Mutations in a minibinder against a Propionibacteriaceae PRD domain-containing protein

The starting design was a 65-residue minibinder that laid its first and third helices across a mostly helical face of its target, a PRD domain-containing protein from Propionibacteriaceae.

Target sequence: MSSDTTSADVVALAEQVQERLPEPLPDVTQLWRTLEVLQPGLEQRGWHMNDTQRLALATHLAAAVRRFATGEQVAAIDPVFFSEVSDDAMALAGELLAPIQQTPDIQIEEKFLVAVHLDAAQIS

Starting design: FLEELLTDGKHIVPIVKGDPPVSKEVTKLYNELKEAAAIAKPTGNEYKPFSLFKKILKALQRVPN

Structure prediction before any mutation:
């Protein structure tokens, strides 16, 4: 019953990520939560990611899960770069990070790094 | 910022499997990213490393399933 809410594709993707990490996440369910948002978000926007693009983003999200668990923050980014991704990519990045953020305030830099991945998929 | 781009690029390289043209392209772009990042580090000009990182992410579209 409970496994009905987690896609087999999400679980498989998360396991591929865990195999590639230097150290697996201690709790993979955080990765599942953010990955569950990805496909519906892409479909709502008419964007597509192939398996390789999804694995790349999922690997980044696993690193973000670890940063959130340890309290590590990403380095400041010159705001001039934020215009290099679309507002829609930033919006979906926020949706991906919402289930795993540990505080109500998340660095704009974290959203931006996720958005770069999503922006790359936007045109395909 | 550069460290984040380099980390993602490094992890992306082993993702690419199968026929070598796309895998070689990603590897080449990652090596160029590392070189550009080394040049950018003392100056703080991160435009070229970021441009190369975007190219890496776009190159993943060309990888077969």
């Amino acid at each position: 019953m409970s496994s009905d809410t987690t896609s087999a594709d999400v679980v498989a993707l998360a396991e591929q990520v865990q195999e590639r990490l230097p150290e697996p996440l201690p709790d993979v369910t955080q990765l599942w939560r953010t990955l569950e948002v990805l496909q519906p978000g892409l479909e709502q926007r008419g964007w597509h990611m192939n398996d390789t693009q999804r694995l790349a983003l999922a690997t980044h999200l696993a690193a973000a899960v670890r940063r959130f668990a340890t309290g590590e923050q990403v380095a400041a980014i010159d705001p001039v770069f934020f215009s290099e991704v679309s507002d829609d990519a930033m919006a979906l990045a926020g949706e991906l990070l919402a289930p795993i953020q540990q505080t109500p305030d998340i660095q704009i830099e974290e959203k931006f790094l996720v958005a770069v991945h999503l922006d790359a998929a936007q045109i395909s | 910022f550069l460290e984040e781009l380099l980390t993602d690029g490094k992890h992306i390289v082993p993702i690419v499997k199968g026929d070598p043209p796309v895998s070689k392209e990603v590897t080449k772009l990652y090596n160029e990213l590392k070189e550009a990042a080394a040049i950018a580090k003392p100056t703080g000009n991160e435009y070229k490393p970021f441009s190369l990182f975007k190219k890496i992410l776009k190159a993943l579209q060309r990888v077969p399933n």

The binder's Phe1, Phe50, Phe53 and Leu57 covered a hydrophobic patch around target Phe81, Phe112 and Val116, while its Lys54 formed a salt bridge with target Glu84. All structures and mutation effects described here were computed, not measured.

Trial 1 put aspartate in place of Glu46, a loop residue resting on target Phe81. Predicted binding was greatly reduced, and the variant could not be placed reliably on the target. Aspartate keeps the charge but is one carbon shorter, so reach probably mattered.

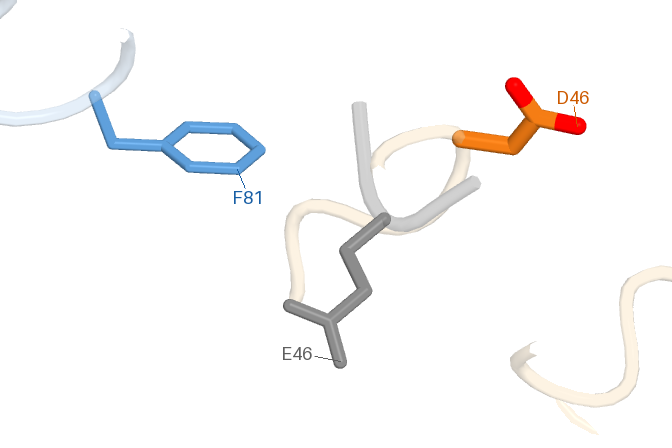
Aspartate (orange) in place of Glu46 (gray), overlaid on the earlier pose, with target Phe81 (blue). Only one of the repeated predictions is pictured each time, with dashes for its possible hydrogen bonds; some don't hold up in repeat predictions, and the text doesn't count them.

Trial 2 combined methionine in place of Glu4, serine in place of Glu46 and arginine in place of Lys58. On the target, Glu4 had touched Val74 and Leu113, Glu46 had met Phe81, and Lys58 had grazed Ala120 and Ile123. Predicted affinity fell sharply. Arg58 gained a salt bridge to target Asp119, but the binder shifted, Met4 found no stable partner and Phe1 lost most of its packing.

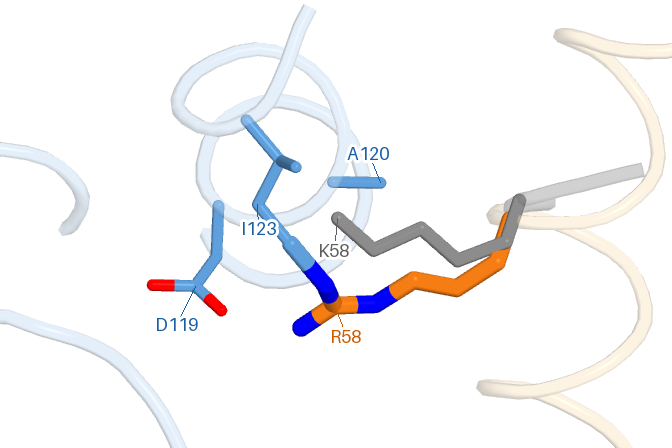
Arginine in place of Lys58, with target Asp119, Ala120 and Ile123.

Trial 3 placed alanine at His11, which lay against target Thr59 from the first helix. Predicted binding was essentially unchanged. Ala11 only brushed Thr59, suggesting that the ring contributed little.

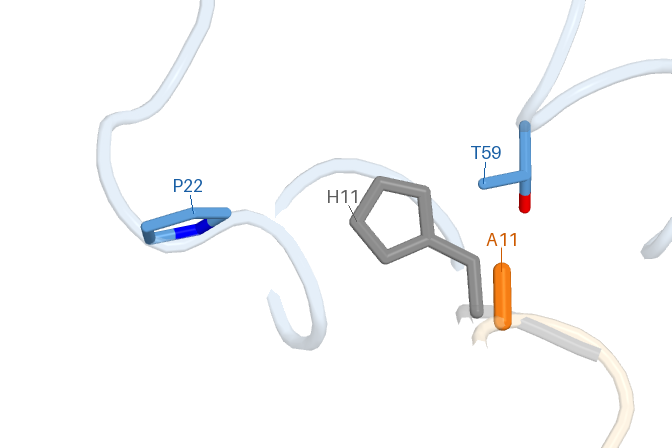
Alanine in place of His11, with target Pro22 and Thr59.

Trial 4 introduced lysine in place of Asp8, methionine in place of Leu57 and proline in place of Val63. Asp8 had hydrogen-bonded to target His60 and His117, Leu57 had covered target Val116 and His117, and the Val63 backbone had bonded to target Asn50. The variant was predicted to bind far worse. Lys8 and Met57 kept their predecessors' partners, whereas Pro63 lost its hold. Proline's lack of a backbone NH and the charge reversal at position 8 were both plausible causes.

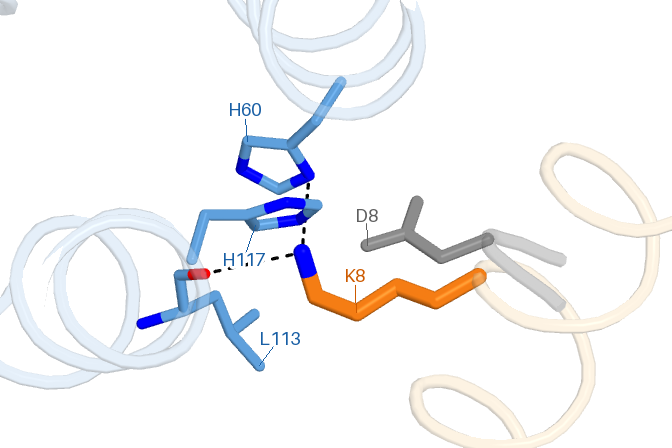
Lysine in place of Asp8, with target His60, Leu113 and His117.

Trial 5 tested proline in place of Glu4, leucine in place of Ile15 and phenylalanine in place of Leu57. Ile15 had sat among target Arg20, Thr52, Leu55 and Ala56, and the other two by target Leu113 and Val116, respectively. This was expected to be a much weaker binder. No dependable pose emerged, though proline may have disturbed the first helix.

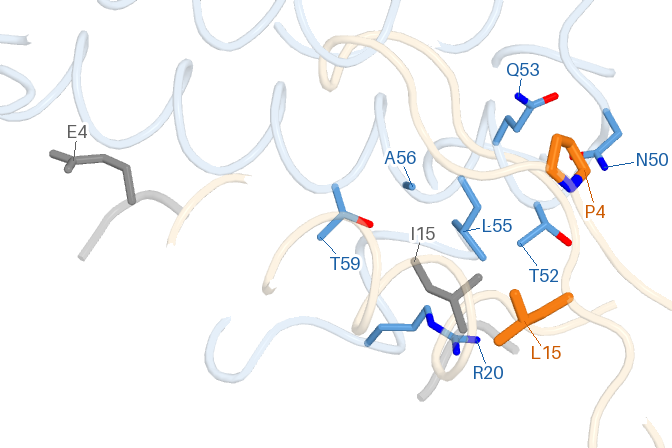
Leucine in place of Ile15 and proline in place of Glu4, overlaid on the earlier pose, with target Arg20, Leu55 and Ala56.

Trial 6 put asparagine in place of Glu4, the first-helix residue against target Val74 and Leu113. Predicted affinity rose substantially, and this became the working design. Asn4 touched only Leu113, and binder Pro14 lost its backbone hydrogen bond to target Arg20. The contacts did not explain why the shorter, neutral side chain helped.

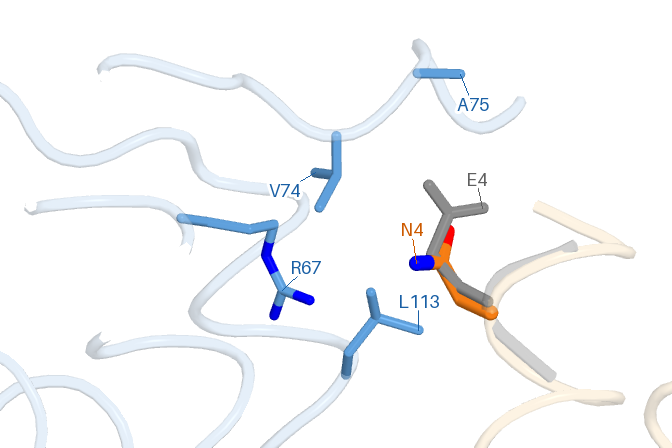
Asparagine in place of Glu4, with target Arg67, Val74, Ala75 and Leu113.

Trial 7 brought glutamate in place of Pro21, arginine in place of Tyr47 and asparagine in place of Gln61. Pro21 had no lasting target contact; in the third helix, Tyr47 had leaned on target Phe81, and Gln61 had hydrogen-bonded to target Asn50 and Ala120. Predicted binding improved, and all three mutations were carried forward. Arg47 stayed on Phe81 and added a salt bridge to target Glu84, Asn61 bonded to target Gln53, and Glu21 remained off the interface. Either new polar contact may have helped, but neither was tested alone.

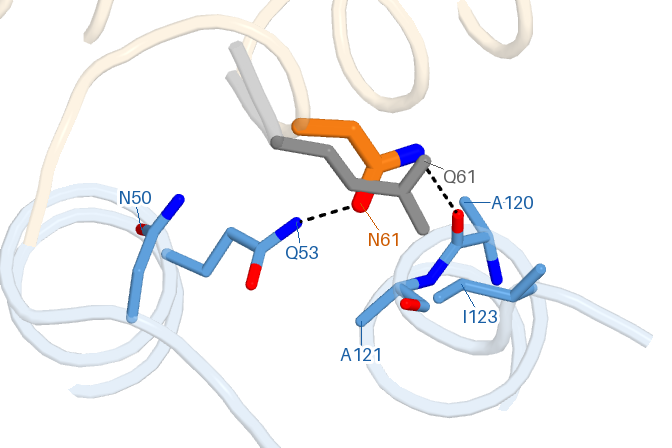
Asparagine in place of Gln61, with target Asn50, Gln53 and Ala120.

Trial 8 used glutamate in place of Ile15, isoleucine in place of Arg47 and threonine in place of Asn65. Their target partners had been, respectively, the Leu55 patch, Phe81 and Glu84, and the Asp51 backbone. Predicted affinity dropped steeply. The binder moved, Glu15 and Thr65 lost steady contact, and Ile47 merely skimmed Phe81. A charge on the largely nonpolar Leu55 patch was one likely cost.

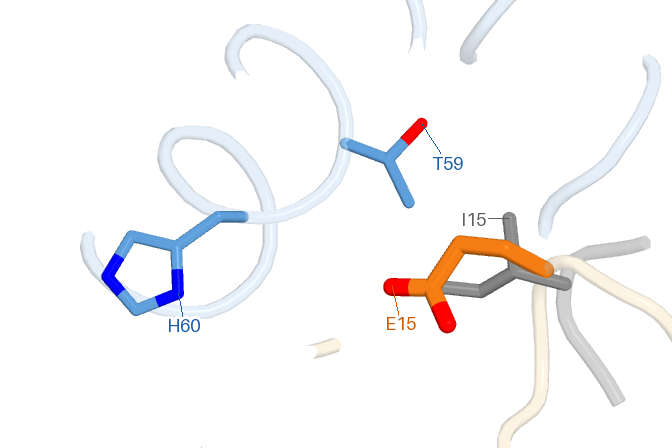
Glutamate in place of Ile15, with the earlier binder overlaid on the new pose beside target Thr59 and His60.

Trial 9 put arginine in place of Lys41, a second-helix residue outside the interface. Predicted binding held level. Arg41 also stayed clear of the target, so the swap probably had little to act on.

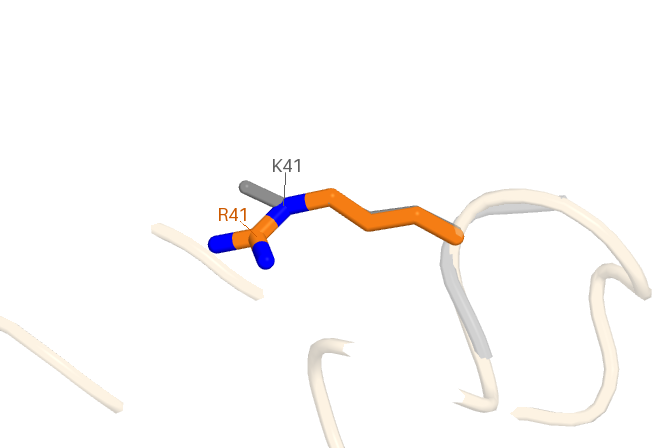
Arginine in place of Lys41, with no target residue near enough to show.

Trial 10 tried glutamine in place of Glu46, beside target Phe81. The variant was predicted to bind worse. Gln46 still reached Phe81, but binder Phe1 no longer did. Since glutamine keeps the length and aspartate had kept the charge, this position appeared to need both, although no salt bridge was seen to explain the charge preference.

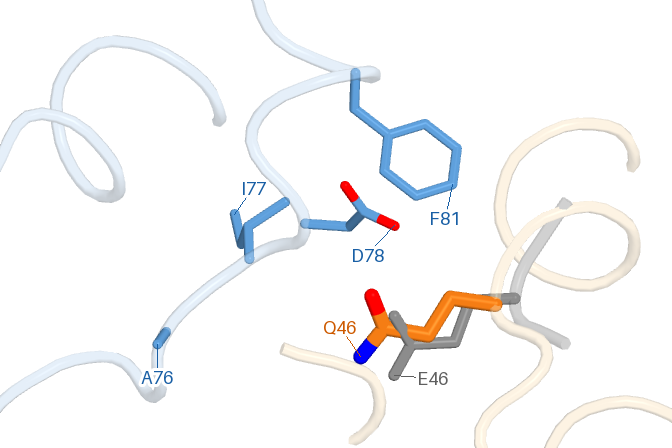
Glutamine in place of Glu46, with target Ile77, Asp78 and Phe81.

Trial 11 set glutamate in place of Asn4, phenylalanine in place of Arg47 and glutamine in place of Asn61. On the target, these had touched Leu113, the Phe81 and Glu84 pair, and Gln53, respectively. Predicted affinity hardly moved, and the working design stood. Glu4 regained target Val74, Phe47 covered target Val80 and Phe81, and the Gln61 backbone bonded to target Asn50. Glutamate at position 4 was thus tolerated here, perhaps offset by the aromatic packing.

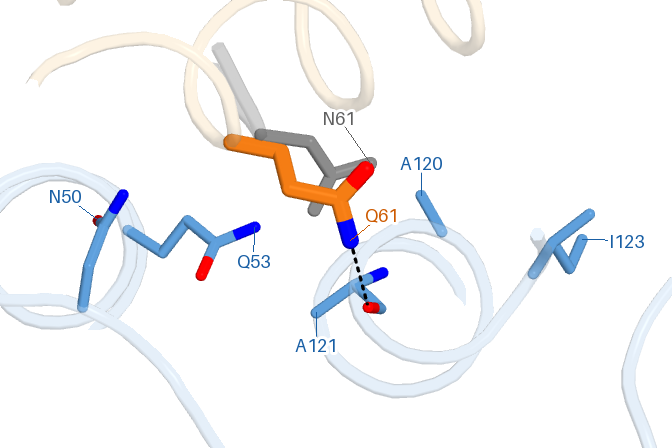
Glutamine in place of Asn61, with target Asn50, Gln53 and Ala120.

Trial 12 combined aspartate in place of Phe1, histidine in place of Asp8 and tryptophan in place of Ile15. Phe1 had nestled among target Ile77, Phe81, Phe112 and Leu113, Asp8 had bridged the target histidines, and Ile15 had occupied the Leu55 patch. Predicted binding was severely reduced. His8 and Trp15 both made contact, but Asp1 touched only target Ala75, and binder Arg47 lost its salt bridge. Uncovering the hydrophobic surface under Phe1 may have contributed.

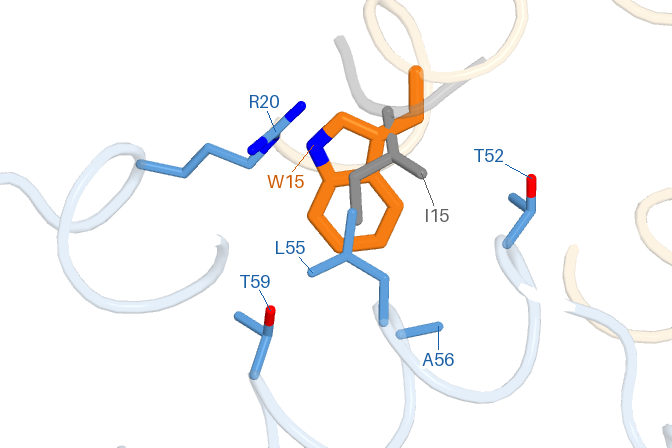
Tryptophan in place of Ile15, with target Arg20, Leu55, Ala56 and Thr59.

Trial 13 introduced aspartate in place of Asn4, leucine in place of Ile15 and asparagine in place of Leu60. Asn4 had met target Leu113, Ile15 the Leu55 patch, and Leu60 target Thr52 and Gln53. A far weaker binder was predicted. Asp4 and Leu15 preserved the earlier contacts, while Asn60 kept a backbone bond to target Asn50 but lost the packing. That loss or the new charge at position 4 could have been responsible.

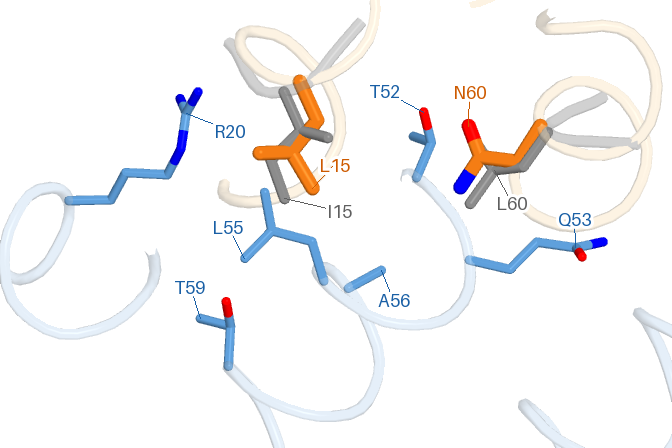
Leucine in place of Ile15 and asparagine in place of Leu60, with target Thr52, Gln53 and Leu55.

Trial 14 put methionine in place of Ile15, which touched target Arg20, Leu55 and Ala56. Predicted binding stayed about the same, and the mutation was not kept. Met15 exchanged Arg20 for target Thr59, apparently an even trade.

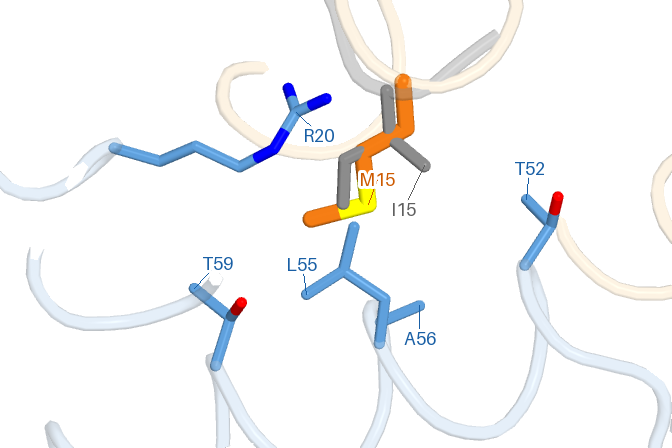
Methionine in place of Ile15, with target Arg20, Leu55, Ala56 and Thr59.

Trial 15 placed methionine at both Phe1 and Ile15, which had lain on the target's Phe81 and Leu55 patches, and tyrosine in place of Asp19, a loop residue off the interface. The variant was predicted to bind better and became the working design. Met1 kept target Ile77 and Phe81, Met15 again reached target Thr59, and Tyr19 made no stable contact. Binder Asn65 gained hydrogen bonds to target Asp51 and Thr52. Because Met15 alone had been neutral, the gain presumably involved one or both of the other mutations.

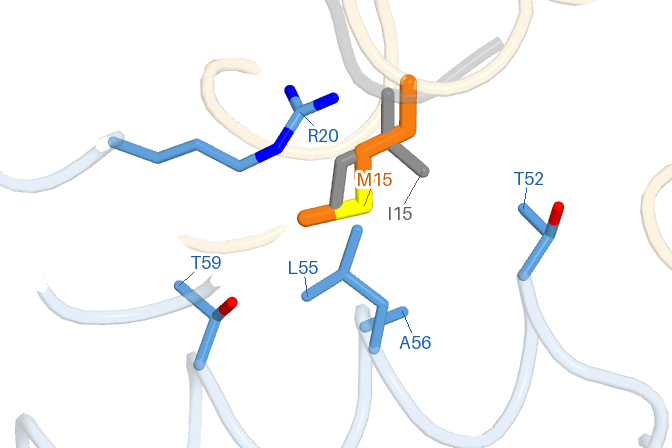
Methionine in place of Ile15, with target Thr52, Leu55, Ala56 and Thr59.

Trial 16 tested tyrosine in place of His11, valine in place of Arg47 and serine in place of Asn61. On the target, His11 had touched Thr59, Arg47 had engaged Phe81 and Glu84, and Asn61 had reached Gln53, Ala120 and Ala121. Predicted affinity was little changed, and the working design stood. Tyr11 added target Leu21 and Pro22, possibly balancing the salt bridge and hydrogen bonds that Val47 and Ser61 gave up.

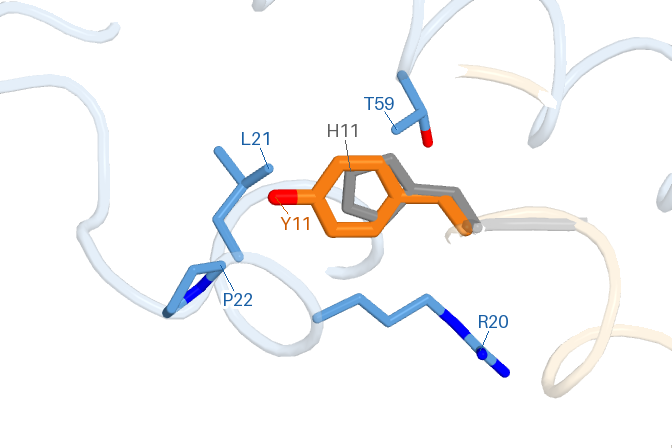
Tyrosine in place of His11, with target Leu21, Pro22 and Thr59.

The best design came from trial 15 and carried Met1, Asn4, Met15, Tyr19, Glu21, Arg47 and Asn61. It was predicted to bind far better than the start, with a confidently modelled interface.

Final design: MLENLLTDGKHIVPMVKGYPEVSKEVTKLYNELKEAAAIAKPTGNERKPFSLFKKILKALNRVPN

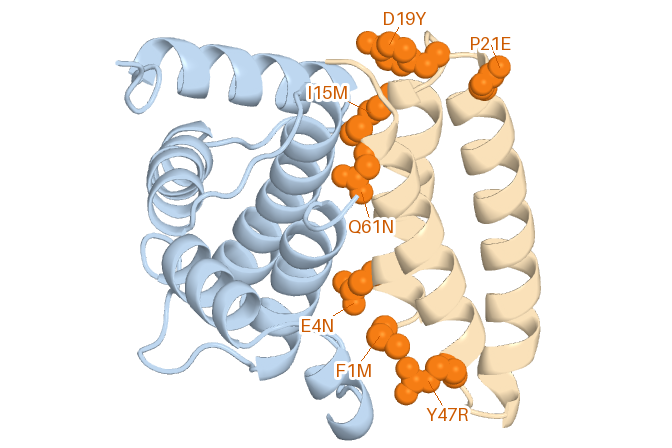
The final complex, with the target pale blue, the binder pale orange and the mutated side chains as orange spheres.

The predictions favored designs with hydrophobic side chains at binder positions 1, 50, 53 and 57, over the target's Phe81 and Val116 patch, isoleucine or methionine at 15, and leucine at 60. Around these lay Asp8 between target His60 and His117, Lys54 against target Glu84, and backbone bonds from positions 60 and 63 to target Asn50, though most were never tested singly. The clearest preferences were glutamate at 46 and, depending on context, asparagine at 4, while positions 11, 47 and 61 accepted varied chemistry. The predictions argued against shortening or neutralizing Glu46 and, less certainly because the mutations came in groups, against acidic residues at 1 or 15, replacing Asp8, and proline at 4 or 63.